# A minibinder against a Leifsonia restriction endonuclease

The target is a restriction endonuclease from Leifsonia sp. Leaf264, or possibly one domain of it.

Target sequence: MELDNHDHHLAYRLLGVGSTDGQSIDRHQNTGRFLYRHAGSLMEEVTIACFAHAFPGSGKQMIDNTVGTKPAQFEIDCLVGQDAIEIKWRDATTDGDHVSKELARLTTIAAAGLRPVRLMYFEPQRQQARKIQGRLRESYLQSGGEYHSGDDAWIYVESRTTVDLRSVLEDLSSHLR

Starting binder: SIERFFRELEAELAKHPDDPDLRGFYRVLTAVEYLIERRASGRDPDGEEEEARFWARFLKLVR

All structures here are computed, and every statement about binding comes from a prediction rather than a measurement.

Trial 1. Probably, I36A/W55F leaves the binder holding the target far less tightly. In the starting design, the first template, I36 of the second helix rests against target A49, C50, H53 and V163, while W55 of the third helix lies on target L172 and H175. The variant cannot be placed reliably on the target. Alanine may leave too much of a largely nonpolar site empty, although both side chains shrink at once.

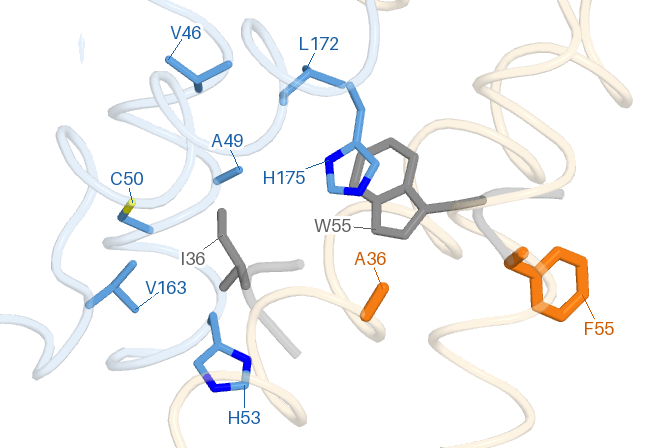
Binder mutations I36A/W55F, laid onto the template's pose near target A49, C50, H53, V163, L172 and H175, with old side chains gray, new ones orange and target residues blue. Here and below, any dashes link polar atoms that lie close in one sampled model; the text counts only contacts that most of the models share.

Trial 2. The predicted effect of A31W/L35A/R39T on binding is strongly detrimental. Along the template's second helix, A31 touches target L172, L35 touches target V168, and R39 forms a salt bridge with target D171. The variant has no well-defined binding mode. It puts a large ring where a methyl group fits, shortens a hydrophobic contact and removes a charge partner, and any of these could be responsible.

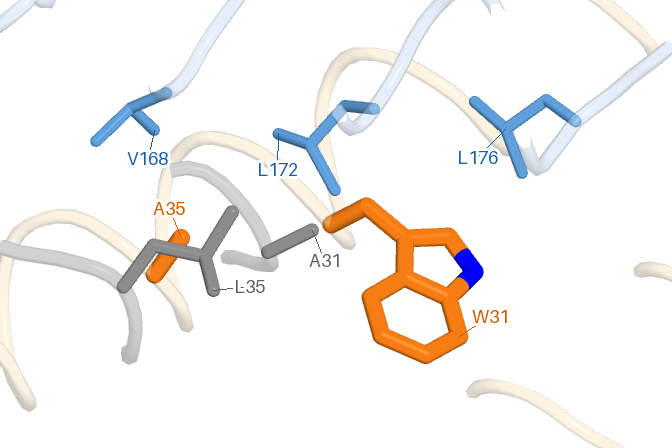
Binder mutations A31W and L35A beside target V168, L172 and L176.

Trial 3. E37D/R39L seems, in the model, to diminish affinity greatly. Binder E37 only grazes target H53, whereas R39 pairs with target D171. No dependable complex emerges for the variant. Aspartate keeps the charge at position 37, but leucine offers nothing to a carboxylate, so the missing salt bridge is the likelier cause.

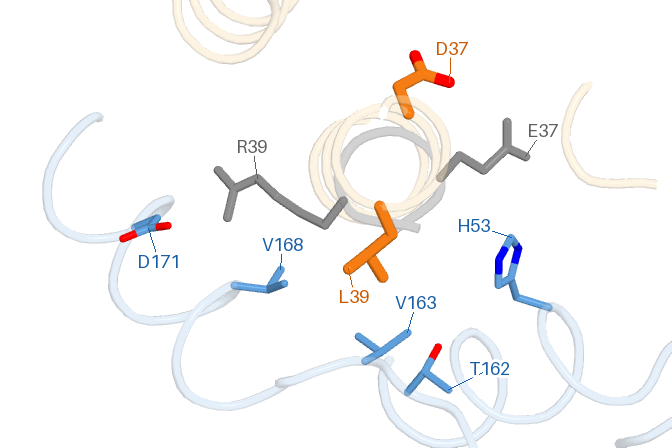
Binder mutations E37D/R39L, laid onto the template's pose near target H53, V168 and D171.

Trial 4. D21Y/I36V/L59Y is predicted to leave the binder attached much less tightly. In the template, D21 lies against target F34 at one end of the interface, I36 occupies the site around target A49 and C50, and L59, in the third helix, brushes target H175 and L176. The variant's position is uncertain. Two new aromatic rings could be hard to accommodate, but the contacts single out no cause.

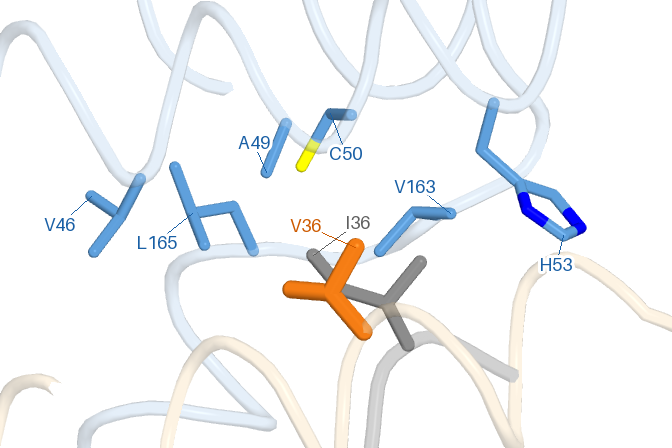
Binder mutation I36V among target V46, A49, C50, H53, V163 and L165.

Trial 5. The computed effect of W55I/F58W on binding is favorable, and this variant becomes the template. Both positions lie in the third helix. Binder I55 keeps its predecessor's contact with target H175 but gives up L172, while W58 covers target L172 and L176 as the phenylalanine did. Elsewhere, binder L35 gains target L172, R39 gains target V168, and L59 settles against target H175. Moving the broad indole ring one helical turn along may let these side chains close more snugly around the target's leucines. Neither mutation is tested alone.

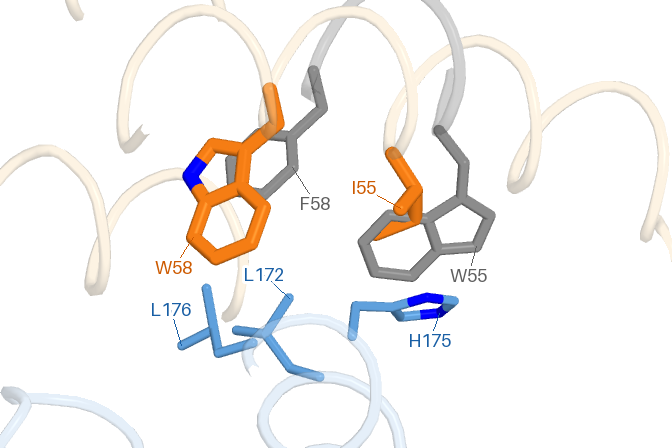
Binder mutations W55I/F58W beside target L172, H175 and L176.

Trial 6. V32S/R39K appears in the prediction to diminish affinity sharply. Template V32 sits centrally, against target V46 and L169, and R39 both leans on target V168 and pairs with D171. The variant finds no convincing placement. Serine is small and polar for such a greasy site, and lysine, though still positive, lacks arginine's reach and its flat array of hydrogen-bond donors. Either difference may matter.

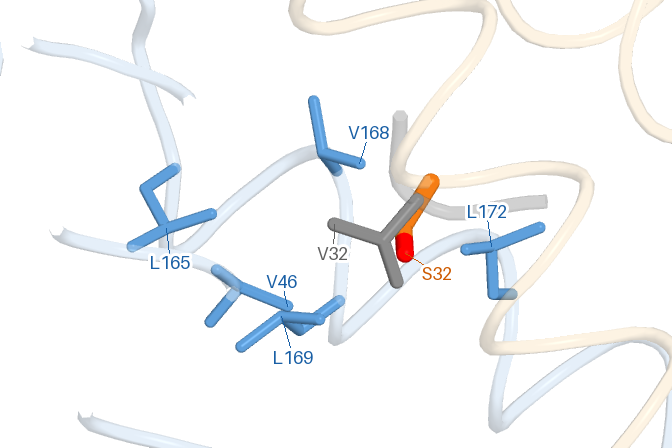
Binder mutation V32S among target V46, L165, V168, L169 and L172.

Trial 7. Most likely, A31F/L35F/E37N leaves the binder gripping the target far less tightly. In the template, A31 and L35 share target L172, L35 also meets target V168, and E37 lies against target H53. The model cannot settle on a complex. Phenylalanine suits a nonpolar surface chemically, but two rings on successive turns may hold the second helix away from it.

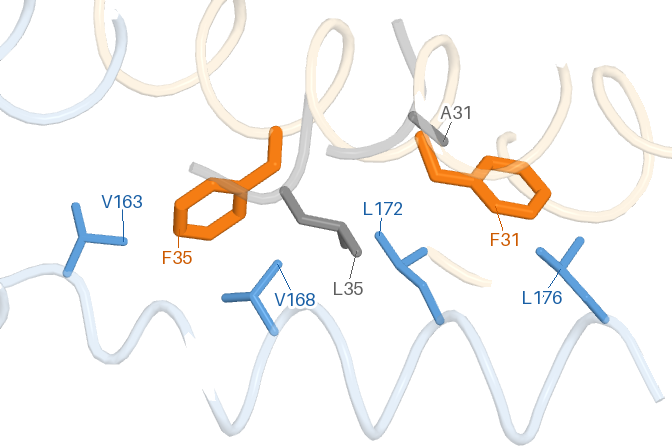
Binder mutations A31F and L35F near target V163, V168, L172 and L176.

Trial 8. The modelled effect of V32T/I36V on binding is about neutral, and the template is retained. Binder T32 keeps valine's contacts with target V46 and L169, presumably because it has nearly the same branched shape. Binder V36 still touches target A49 and C50 but no longer reaches V163 or L165. Binder R39 also loses target V168, and binder E33 comes close to the like-charged target E45. These central positions seem to tolerate modest changes that preserve β-branching, which suggests that I36V alone does not explain trial 4.

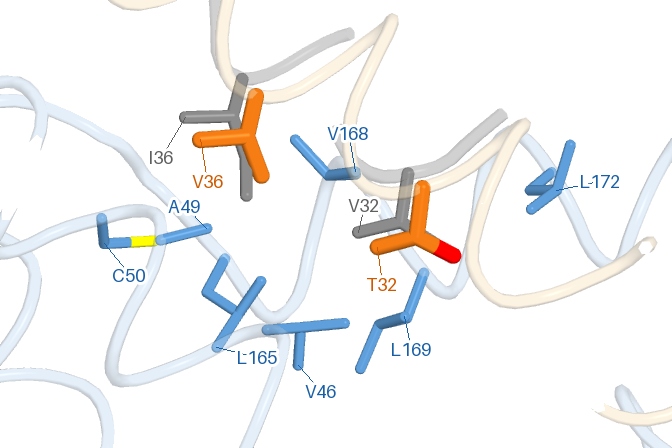
Binder mutations V32T/I36V among target V46, A49, C50, L165 and L169.

Trial 9. D21V/I36M is expected to diminish affinity greatly. Template D21 contacts target F34, and I36 fits among target A49, C50, V163 and L165. The variant has no trustworthy placement. Methionine is hydrophobic but flexible and unbranched, and may fill this site poorly. Valine at position 21 removes a charge near the start of the helix, where aspartate is often stabilizing.

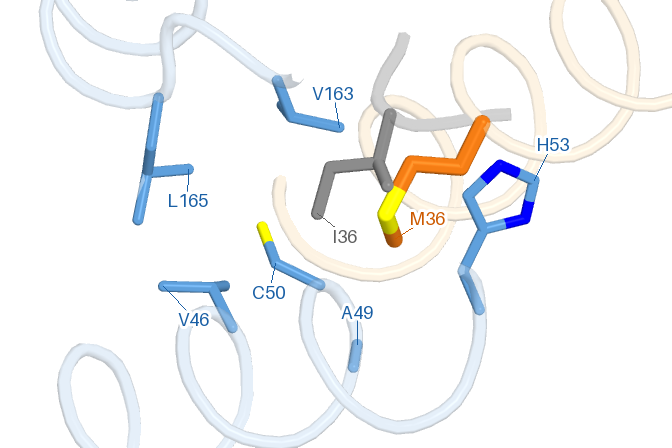
Binder mutation I36M among target A49, C50, H53, V163 and L165.

Trial 10. Probably, L22N/A40E leaves the binder much more loosely bound. Template L22 grazes target H38, and N22 does little more, brushing target F34 and H38. Binder A40 lies against target H53, but E40 finds no stable partner. The binder shifts, gaining a contact between its F25 and target F34, while its E49 hydrogen-bonds to target H175 and approaches the like-charged D171. Binder A31 and W58 lose target L172, and I55 loses target H175. The new contacts seem a poor exchange for the hydrophobic cover of L172.

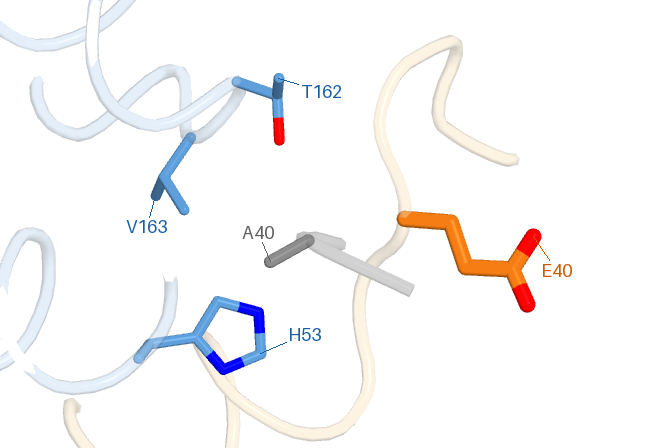
Binder mutation A40E near target H53, T162 and V163.

Trial 11. The predicted effect of D21N/R27S/R63K on binding is severely detrimental. Binder N21 keeps the contact with target F34, and position 27 has no lasting partner before or after. The terminal R63 hydrogen-bonds to the backbone of target H175, whereas K63 makes no persistent contact, and the binder moves on the target. Losing that anchor may contribute, but the contacts hardly account for so large a decline.

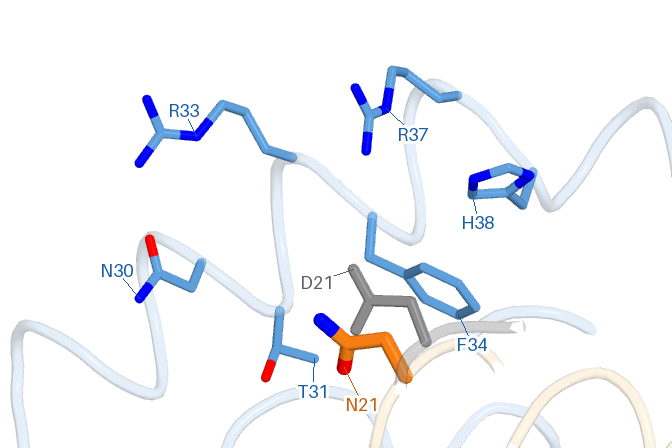
Binder mutation D21N near target R33, F34, R37 and H38.

Trial 12. D21N/L35W/L59N seems, by computation, to diminish affinity drastically. Template D21 touches target F34, L35 spans target V168 and L172, and L59 rests on target H175. How the variant would sit is unresolved. Tryptophan may be too large for the leucine's place, and asparagine removes nonpolar surface from the third helix. D21N, shared with the previous trial, could also contribute.

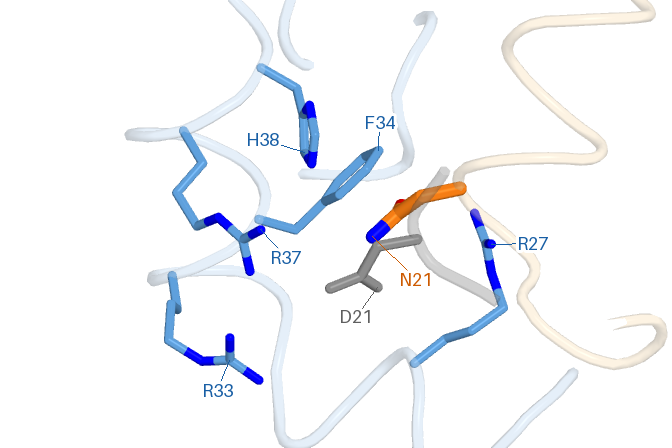
Binder mutation D21N, laid onto the template's pose near target R33, F34, R37 and H38.

Trial 13. D21E/A31Y/I36E is predicted to leave the binder holding on far less tightly. The template residues meet, respectively, target F34, target L172, and the pocket formed by target A49, C50, V163 and L165. No credible arrangement is found for the variant. Burying a carboxylate in that pocket would be costly, and tyrosine again brings bulk to position 31.

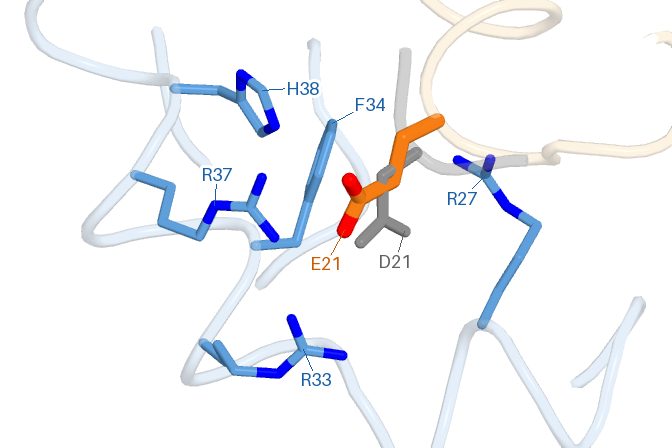
Binder mutation D21E, laid onto the template's pose near target R33, F34, R37 and H38.

Trial 14. The expected effect of L13A/V32I/R39Q on binding is detrimental, though less so than in the preceding trial. Position 13, in the first helix, stays clear of the target. Binder I32 keeps target V46 and L169 and adds L42. Binder Q39 retains target V168, touches D164, and hydrogen-bonds to S167 and the backbone of D164, but the salt bridge with D171 is gone. The binder shifts: its R53 reaches target H175 and its A56 reaches H175 and L176, while A31, L35 and I55 lose target L172, V168 and H175, respectively. Neutral hydrogen bonds apparently fail to make up for the lost ion pair and packing.

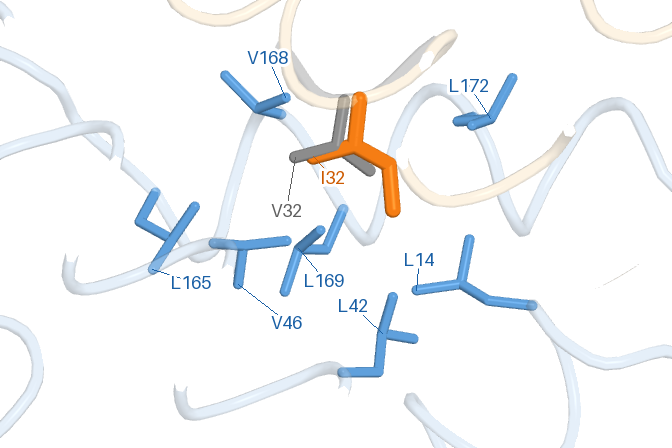
Binder mutation V32I among target L42, V46, L165 and L169.

Trial 15. F25M/I36M appears to diminish predicted affinity sharply. Template F25 lays its ring along target H38, S41 and L42, and I36 fills the pocket by target A49 and C50. The variant cannot be positioned with any assurance. Two well-shaped anchors become flexible chains, so hydrophobicity alone may be insufficient. I36M also features in trial 9, but never by itself.

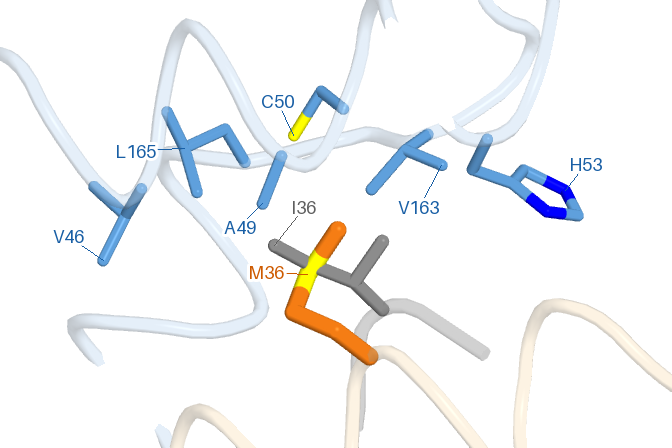
Binder mutation I36M beside target V46, A49, C50, V163 and L165.

Trial 16. In all likelihood, R27Y/L29R/I36Y leaves the binder far more weakly bound. Template R27 has no regular target partner, L29 lies against target E45, and I36 is enclosed by target A49, C50, V163 and L165. The complex is again poorly defined. Arginine at position 29 could in principle pair with E45, but no such benefit is seen, and tyrosine probably exceeds the room available at position 36.

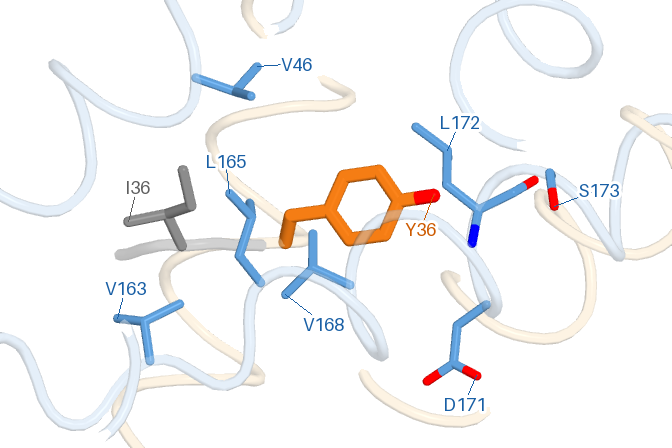
Binder mutation I36Y, laid onto the template's pose near target V46, V163, L165 and V168.

Trial 17. The computed effect of A31E/R63S on binding is strongly detrimental. In the template, A31 touches target L172 and R63 hydrogen-bonds to the backbone of target H175. The variant has no reliable binding mode. Glutamate brings both size and charge to a leucine surface, and serine is probably too short to preserve the terminal hydrogen bond.

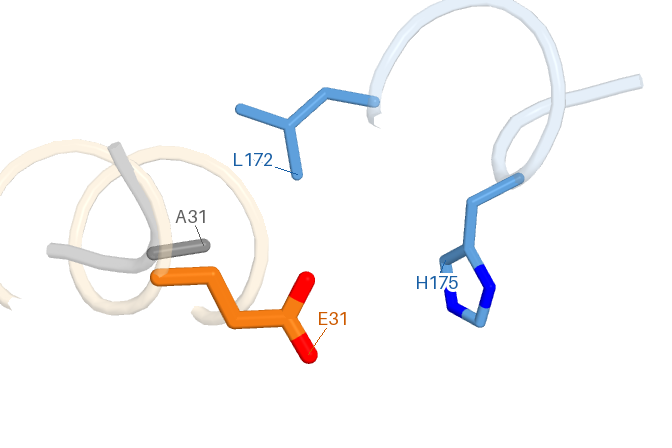
Binder mutation A31E beside target L172 and H175.

Trial 18. G24H/F25Y/E37D is predicted to enhance affinity, and the variant becomes the template. Binder G24 has no consistent contact, but H24 lies against target L15, V17 and F34 and hydrogen-bonds to the backbone of L14, L15 and V17. Binder Y25 keeps target H38, S41 and L42, adds F34, and hydrogen-bonds to E45 and the backbone of S41 and L42. Binder D37 adds a hydrogen bond to its contact with target H53. Elsewhere, binder R39 bonds to target S167 and L59 reaches target L176, while I55 loses target H175. Rings that combine packing with hydrogen bonding plausibly explain the gain, though the mutations cannot be credited separately. The presence of E37D here points further toward R39L as the problem in trial 3.

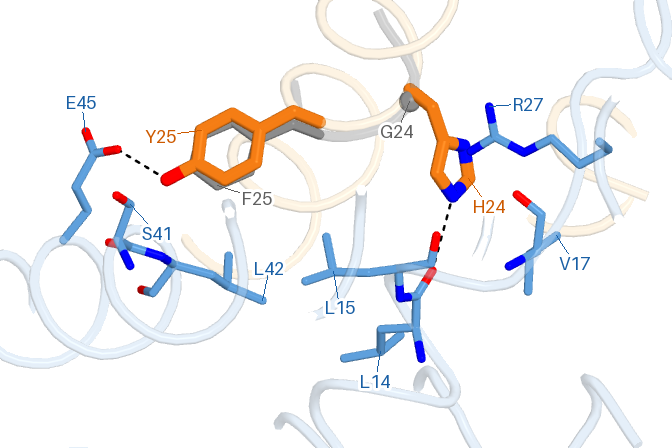
Binder mutations G24H and F25Y among target L14, L15, V17, S41, L42 and E45.

The best design overall carries G24H/F25Y/E37D/W55I/F58W, from trials 5 and 18. Its interface is modelled with confidence, and it is predicted to bind far better than the starting design.

Final binder: SIERFFRELEAELAKHPDDPDLRHYYRVLTAVEYLIDRRASGRDPDGEEEEARFIARWLKLVR

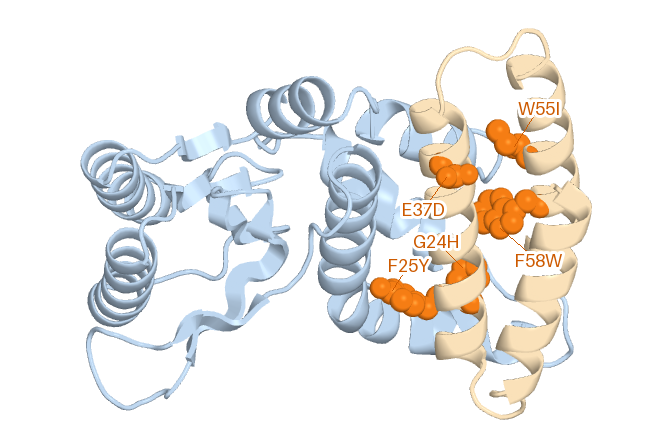
The whole final complex, with the target pale blue, the binder pale orange and the side chains that differ from the start as orange spheres.

The predictions favor a binder whose second helix presents a closely fitted nonpolar face. Binder V28 and L29 cover target L42, compact β-branched residues at 32 and 36 fit the surface around target V46, A49, C50 and L169, and A31 and L35 meet target L172. From the third helix, W58 and L59 cover target L172, H175 and L176, with isoleucine favored at 55 in combination with W58.

Around this core, the models favor polar groups with definite partners: binder H24 toward the backbone of target L14, L15 and V17, Y25 toward target S41, L42 and E45, D37 toward target H53, R39 toward target D171 and S167, and R63 toward the backbone of target H175.

They disfavor large or charged residues at binder position 31, aromatics or alanine at 35, and alanine, methionine, glutamate or tyrosine at 36. Serine at 32, glutamate at 40, and all tested replacements of D21, R39 and R63 likewise occur only in variants predicted to bind more weakly. Because every trial combines mutations, these preferences are inferences from recurring patterns and modelled contacts.